# A minibinder for a sigma factor region 4 protein

Our target is an RNA polymerase sigma factor 70 region 4 type 2 domain-containing protein from Amycolatopsis.

Target sequence: MEGHGSRRPEEADGRMEPTSKLVDAVRVLVVRYCRARIGRRSGTYDIADAVAKDSCREIVAGTAGARALLAFAYDVTHGLVDDFHRTAAELPNPLSGLPGQQREIMVLRSLVGLSADDTALALGCSVQAVRLGQHRALTALRPAPA

Starting binder: MSEEEEAKKILLKHMSSEEIEKIFERISPSRIASKLRIASEGGREAFIRLLKRLAEGEVSKEDFEIELRIIERALGMKV

Backbone model:
Amino acid sequence: MEGHGSRRPEEADGRMEPTSKLVDAVRVLVVRYCRARIGRRSGTYDIADAVAKDSCREIVAGTAGARALLAFAYDVTHGLVDDFHRTAAELPNPLSGLPGQQREIMVLRSLVGLSADDTALALGCSVQAVRLGQHRALTALRPAPA
Amino acid sequence: MSEEEEAKKILLKHMSSEEIEKIFERISPSRIASKLRIASEGGREAFIRLLKRLAEGEVSKEDFEIELRIIERALGMKV
Repeated sequence: MEGHGSRRPEEADGRMEPTSKLVDAVRVLVVRYCRARIGRRSGTYDIADAVAKDSCREIVAGTAGARALLAFAYDVTHGLVDDFHRTAAELPNPLSGLPGQQREIMVLRSLVGLSADDTALALGCSVQAVRLGQHRALTALRPAPA
Repeated sequence: MSEEEEAKKILLKHMSSEEIEKIFERISPSRIASKLRIASEGGREAFIRLLKRLAEGEVSKEDFEIELRIIERALGMKV
């Protein structure tokens, strides 16, 4: 996202307004994702919420239409969180050892609270892949038998 | 107020009394009240969503415990 300006006239002119329920769902996704991946820093969510605000700005500026909004919002937010982690160590959590797709499935399902269908839309995969990845993640996270 | 009444008061804002009874059959009200008291705002929301999935039969008790541990570590449930 190295473009100039915060908005392009041609895209703003032709853009359809998303419903308020869809906008709220995107905002909830973005805030919860940032909080889950960044965590509390110095006892607050201020840093995670600042990244979430940056993500919301990019999502609004780059919205191409409603048909892929959830996937676009996830991609923007995931990218900004990865950028954040280039300069700040990722805090350890139980999901850190999972393969990347399994980690993202568990973040979206358990910490963000998306349905399996919406998780599939966000990640650009099938619902079956979401359910399988969640199963594998939970299996990997079970305590080993002694 | 008892810990059961404390937990039920909070949970009634999010689910039915019948669902709460199903939850209390599987998880002690004392444990639920303790978790709700110490949870951060995001941790509380995620925990309540997880309890509702348990009541609905969408998660086993074994997987509930794993997902609860994830919520506790990632979203700042104290202690």

Every structure and outcome here is a computed prediction, and nothing has been measured.

## Helices 4 and 5 of the binder

We begin with R49K/D63N. The binder's Arg49, on helix 4, hydrogen-bonds to the backbone of target Leu111, while Asp63, on helix 5, touches target Leu138 and forms a salt bridge with Arg142. Once both swaps are made, predicted binding is preserved, so the starting design remains the incumbent. Lys49 bonds to the target's Gly113 backbone instead, and Asn63 hydrogen-bonds to Arg142, so similar polar groups apparently suffice.

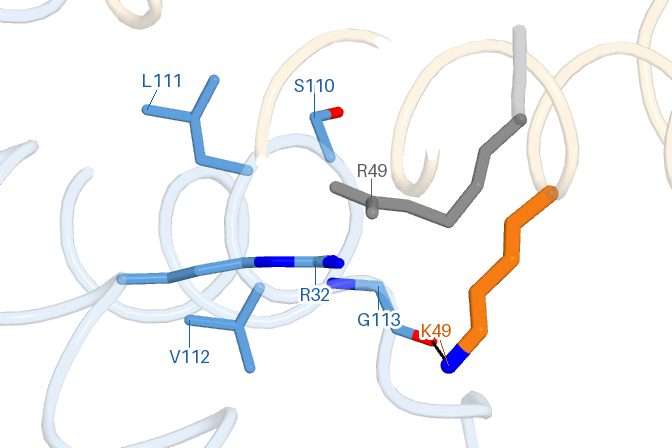
R49K beside target Arg32, Leu111 and Gly113, with the old side chain gray, the new one orange and target residues blue. The close-ups each come from a single predicted structure, whose polar contacts are dashed; the discussion ignores those that don't recur across predictions.

Next is R69L, replacing a helix 5 arginine that hydrogen-bonds to the backbone of target Leu141. The predicted change in binding is essentially none. Leucine only grazes target Pro94, which suggests the lost bond contributes little.

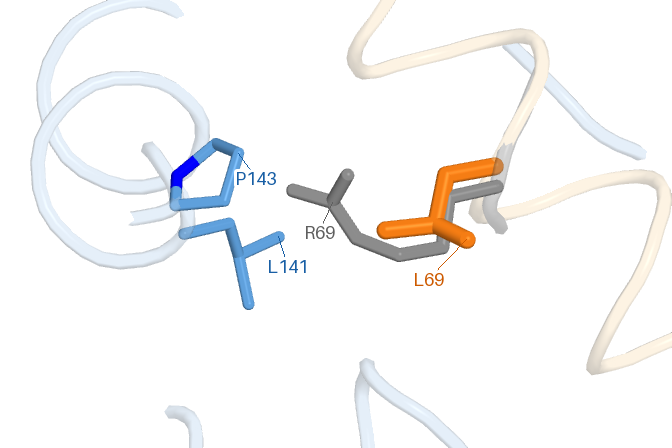
R69L near target Leu141 and Pro143.

I70N changes the neighboring isoleucine, which rests against target Leu95, Leu111 and Leu141. Against the incumbent, this variant loses heavily on predicted affinity. No reliable bound arrangement emerges, probably because a polar amide is poorly suited to a patch of leucines.

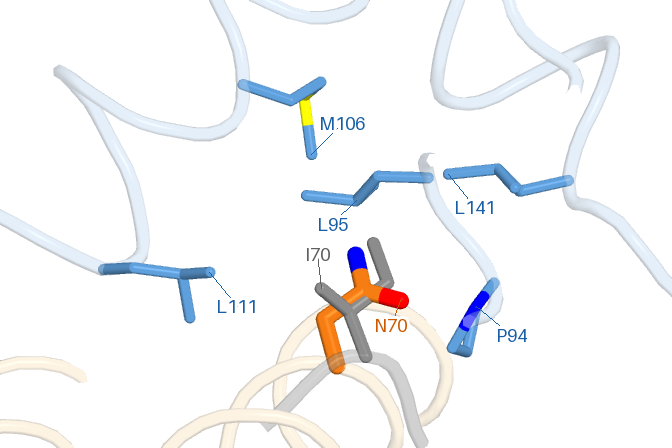
I70N among target Leu95, Leu111 and Leu141.

R69N/A74F again replaces the arginine bonded to target Leu141, along with an alanine touching target Leu111. The computed verdict is improved binding, and this becomes the incumbent. Asn69 has no lasting contact, whereas Phe74 reaches target Ala36, Asn93, Pro94, Leu95 and Leu111. The ring plausibly fills space that alanine leaves empty, though neither swap is tested alone.

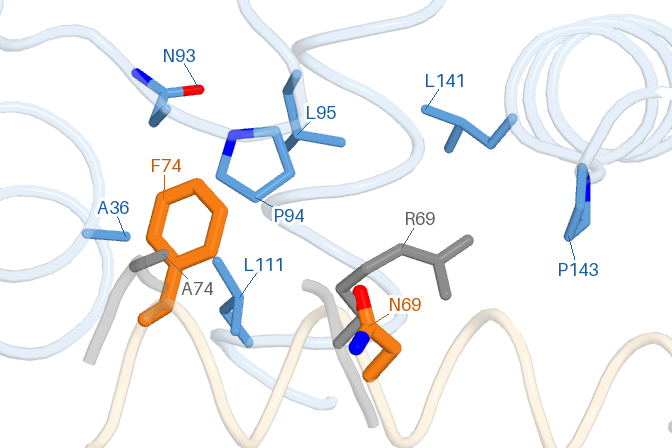
R69N/A74F with target Ala36, Pro94, Leu95, Leu111 and Leu141.

D63T/L75T alters the aspartate paired with target Arg142 and a helix 5 leucine lying against target Leu111. The predicted effect on binding is a reduction. Thr63 keeps Leu138 but loses the salt bridge, and Thr75 merely brushes target Tyr45. Weaker polar pairing, lost hydrophobic contact or both could be responsible.

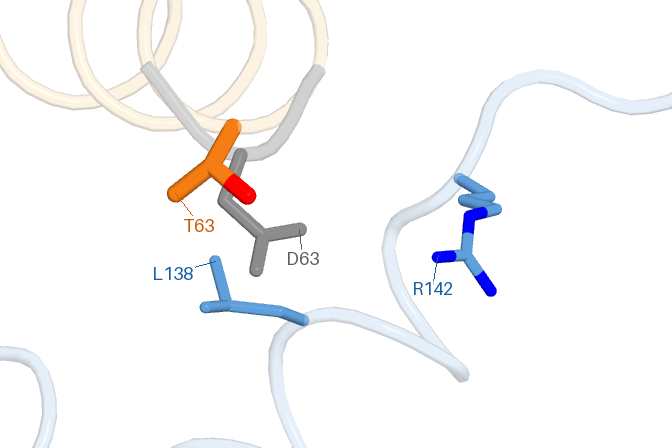
D63T beside target Leu138 and Arg142.

Now take I71V/R73K, also on helix 5. Ile71 skims target Ser110 and Leu111, and Arg73 leans on target Pro94. Given these swaps, we would expect binding that is about unaltered. Valine and lysine keep the same contacts, as suits such conservative replacements.

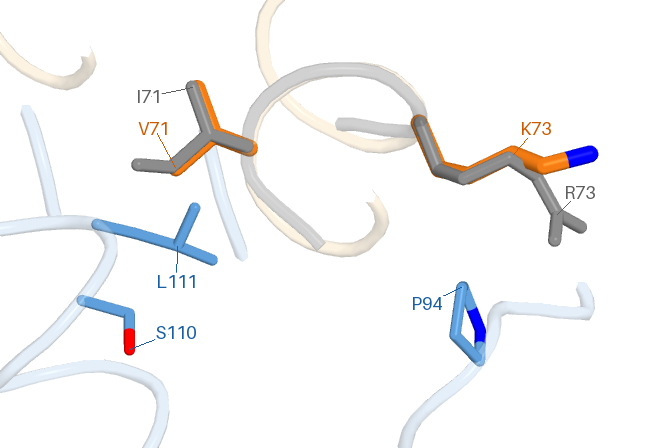
I71V/R73K near target Pro94, Ser110 and Leu111.

## Charged residues and the hydrophobic patch

E45S/R49Q takes us to helix 4, where the binder's Glu45 forms a salt bridge with target Arg32, and Arg49 contacts target Leu111 and Gly113. With both swaps made, the modelled interaction is undermined. Neither new residue holds on to the target, so this helix probably loses useful attachments, though we cannot apportion the cost.

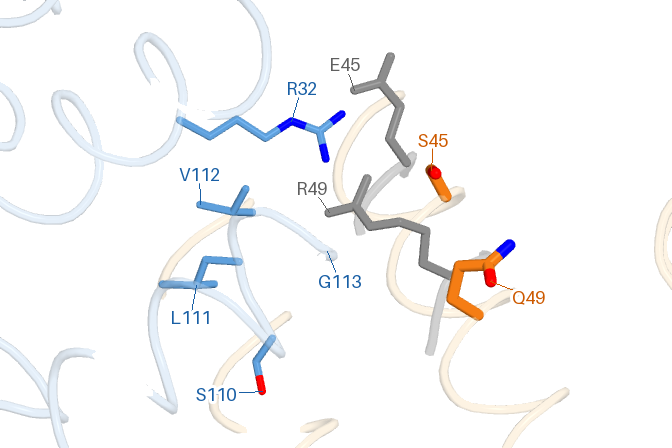
E45S/R49Q near target Arg32, Leu111 and Gly113.

D63E lengthens the acid that meets target Leu138 and Arg142. The computed change in binding is negligible. Glu63 stays against Leu138 and trades the salt bridge for a hydrogen bond to target His135, so another polar partner seems an adequate substitute.

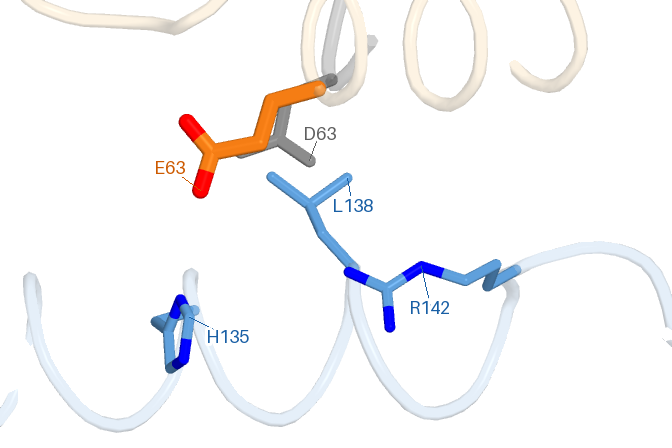
D63E with target His135, Leu138 and Arg142.

E58I/D63W replaces two acids: Glu58, in a loop and paired with target Arg109 in the incumbent, and Asp63, paired with target Arg142. The variant falls far behind on predicted affinity. The model cannot place it confidently on the target. Losing both charge pairs may explain that, as may tryptophan's bulk.

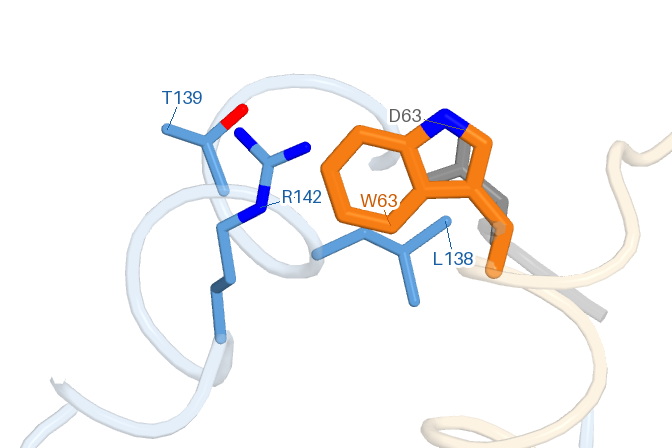
D63W near target Leu138, Thr139 and Arg142.

In R53Q/F74Y, we change a helix 4 arginine close to the like-charged target Arg109, and the ring lying among target Ala36, Pro94, Leu95 and Leu111. The predicted verdict is sharply reduced binding. No dependable complex forms. Tyrosine's hydroxyl may fit poorly in that largely nonpolar site, but Gln53 could also be responsible.

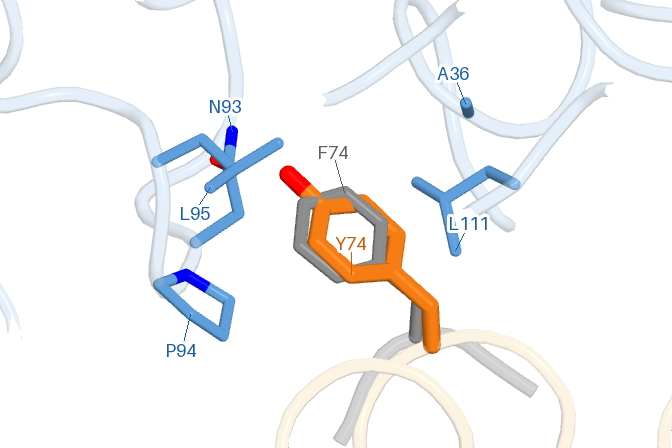
F74Y among target Ala36, Asn93, Pro94, Leu95 and Leu111.

## Helix 4 and the loop before it

S40D/G42S changes a loop serine and a glycine early in helix 4, neither in steady contact with the target. The modelled effect on binding is an improvement, and we carry both swaps forward. The binder's Asp40 forms a salt bridge with target Arg40 and hydrogen-bonds to target Tyr45. Ser42 touches that tyrosine and hydrogen-bonds to target Arg35, which now also pairs with the binder's Glu41. Together, the swaps appear to extend the interface onto a positively charged patch.

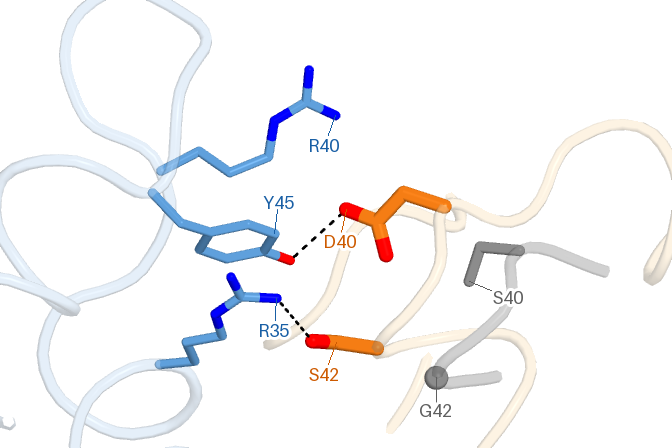
S40D/G42S with target Arg35, Arg40 and Tyr45.

E41K/I71L reverses the charge paired with target Arg35 and reshapes Ile71, which now rests on target Leu111. Given this pair, the model expects greatly diminished binding. Lys41 finds no partner, Leu71 makes only glancing contact, and Asp40 and Ser42 lose target Tyr45. Repulsion between lysine and the target's arginines is plausible, although the leucine may contribute.

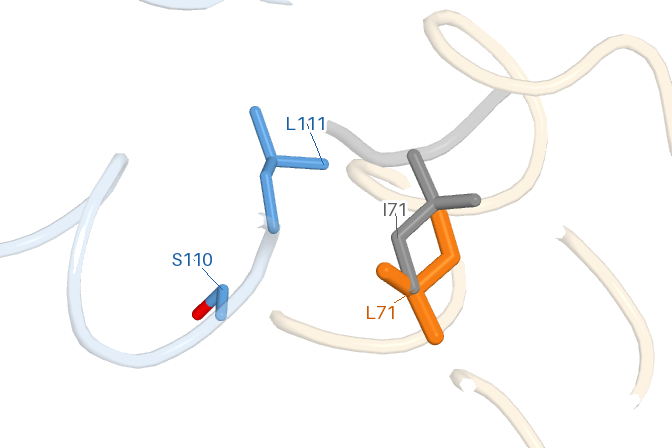
I71L beside target Ser110 and Leu111.

D40T/R53H replaces the aspartate holding target Arg40 and Tyr45, and the arginine near target Arg109. Once these swaps are made, the predicted interaction is severely weakened. Thr40 disengages, His53 hardly reaches Arg109, and Glu41 and Ser42 let go of target Arg35. The acid may anchor this whole cluster, but its role is not separated from that of position 53.

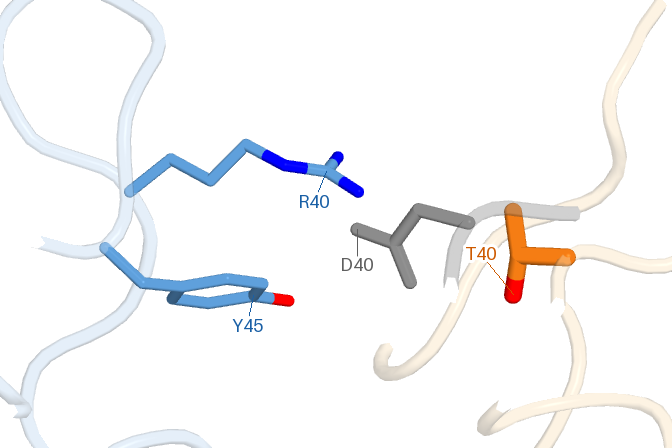
D40T near target Arg40 and Tyr45.

A46P changes a helix 4 alanine in light contact with target Ser110 and Leu111. The computed change in binding is a large decrease. Proline touches the same residues, yet Asp40 loses target Tyr45 and Glu41 loses target Arg35. Lacking a backbone amide hydrogen, proline probably distorts the helix that positions them.

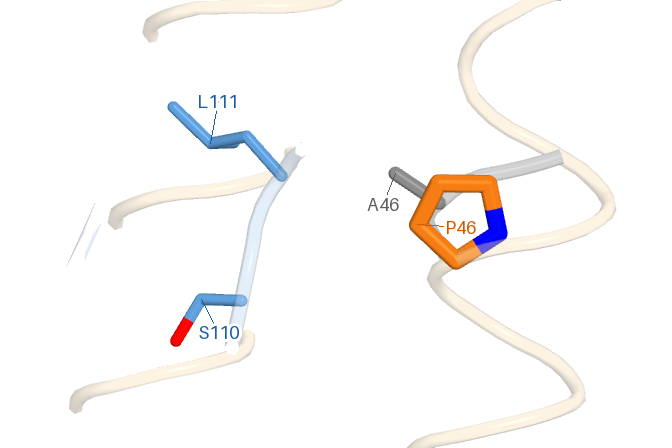
A46P beside target Ser110 and Leu111.

E45W puts a large ring in place of the glutamate paired with target Arg32. Against the incumbent, it loses on predicted affinity. Trp45 lies against Arg32 and hydrogen-bonds to the target's Val112 backbone, while Ser42 slips off target Tyr45. The added contacts apparently fail to repay the lost salt bridge and the rearrangement.

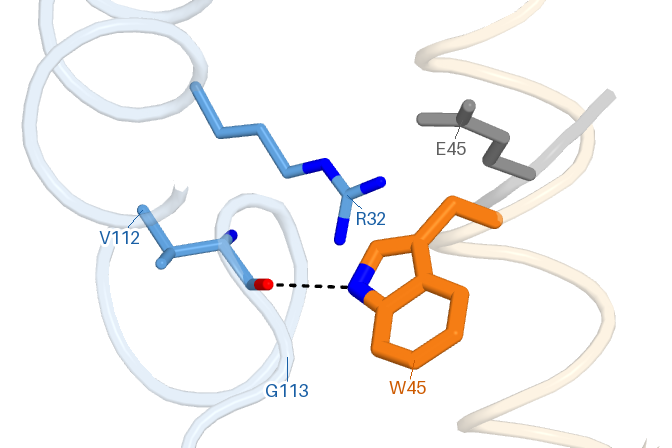
E45W with target Arg32, Val112 and Gly113.

## Along helix 5

D63L makes the aspartate beside target Leu138 and Arg142 hydrophobic. The modelled verdict is much weaker binding. No trustworthy binding mode remains. Since the designs with asparagine or glutamate hold level, the likely requirement is a polar group able to reach a partner, more than that particular salt bridge.

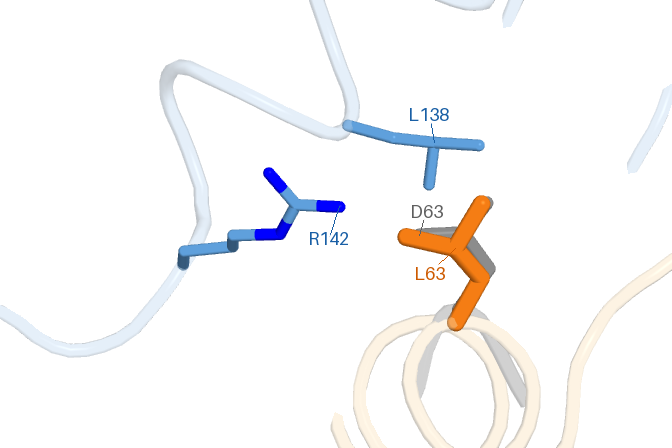
D63L beside target Leu138 and Arg142.

E67N shortens and neutralizes a glutamate that hydrogen-bonds to target Ser110. Its predicted effect on binding is neutral. Asn67 keeps that bond, so the charge seems dispensable. The binder's Arg53 also gains hydrogen bonds to the target's backbone, with no evident benefit.

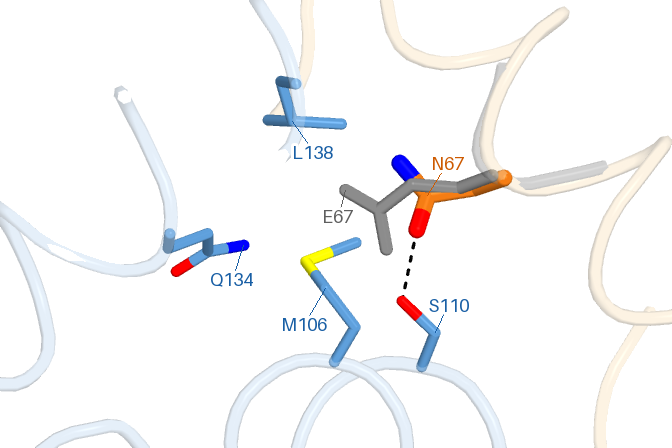
E67N among target Met106, Ser110, Gln134 and Leu138.

L75F enlarges the leucine resting on target Leu111. Given this swap, the model expects improved binding, and it becomes the incumbent. Phe75 keeps Leu111 and adds target Arg35 and Ala36. The broader nonpolar contact presumably outweighs a lost hydrogen bond between the binder's Gly76 backbone and target Tyr45.

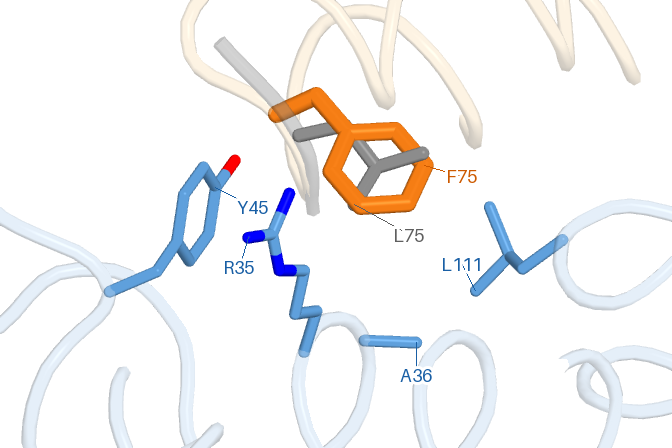
L75F with target Arg35, Ala36, Tyr45 and Leu111.

## What this target wants

The best design carries S40D/G42S/R69N/A74F/L75F. It has a confidently modelled interface and is predicted to bind far better than the start.

Final binder: MSEEEEAKKILLKHMSSEEIEKIFERISPSRIASKLRIADESGREAFIRLLKRLAEGEVSKEDFEIELNIIERFFGMKV

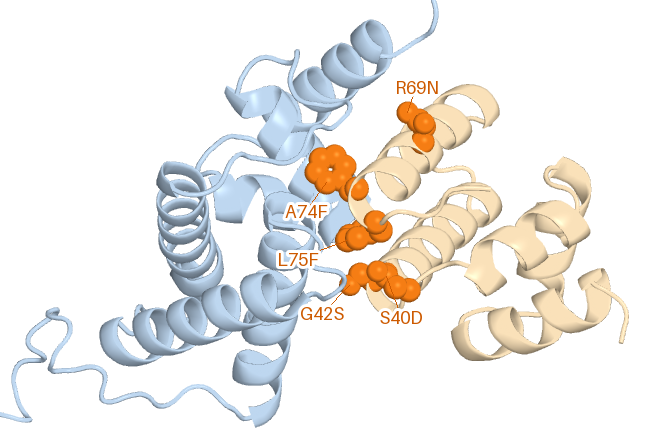
The final complex, with the target pale blue, the binder pale orange and side chains that differ from the start as orange spheres.

The predictions favor a hydrophobic center on binder helix 5, with isoleucine at 70 and phenylalanine at 74 and 75 covering target Leu95, Leu111 and Ala36. The binder's Ile66 extends this surface to target Leu138 and Leu141, though it is never varied.

Around that center, they favor acids facing the target's arginines: the binder's Asp40, Glu41 and Glu45 meet Arg40, Arg35 and Arg32, with Ser42 adding a hydrogen bond. Much of this evidence comes from paired swaps. Across the interface, binder Glu62 and Asp63 meet target Arg142, and position 63 also appears to accept asparagine or glutamate. Conservative swaps at binder positions 49, 67 and 73 seem tolerated, as does valine at 71, and position 69 needs no steady contact.

The predictions argue against asparagine at binder position 70, proline at 46, tryptophan at 45 and leucine at 63. Less certainly, because these swaps come in pairs, they discourage a positive charge at 41, removing the acid at 40, replacing Arg53, and hydroxyl-bearing side chains at 74 or 75.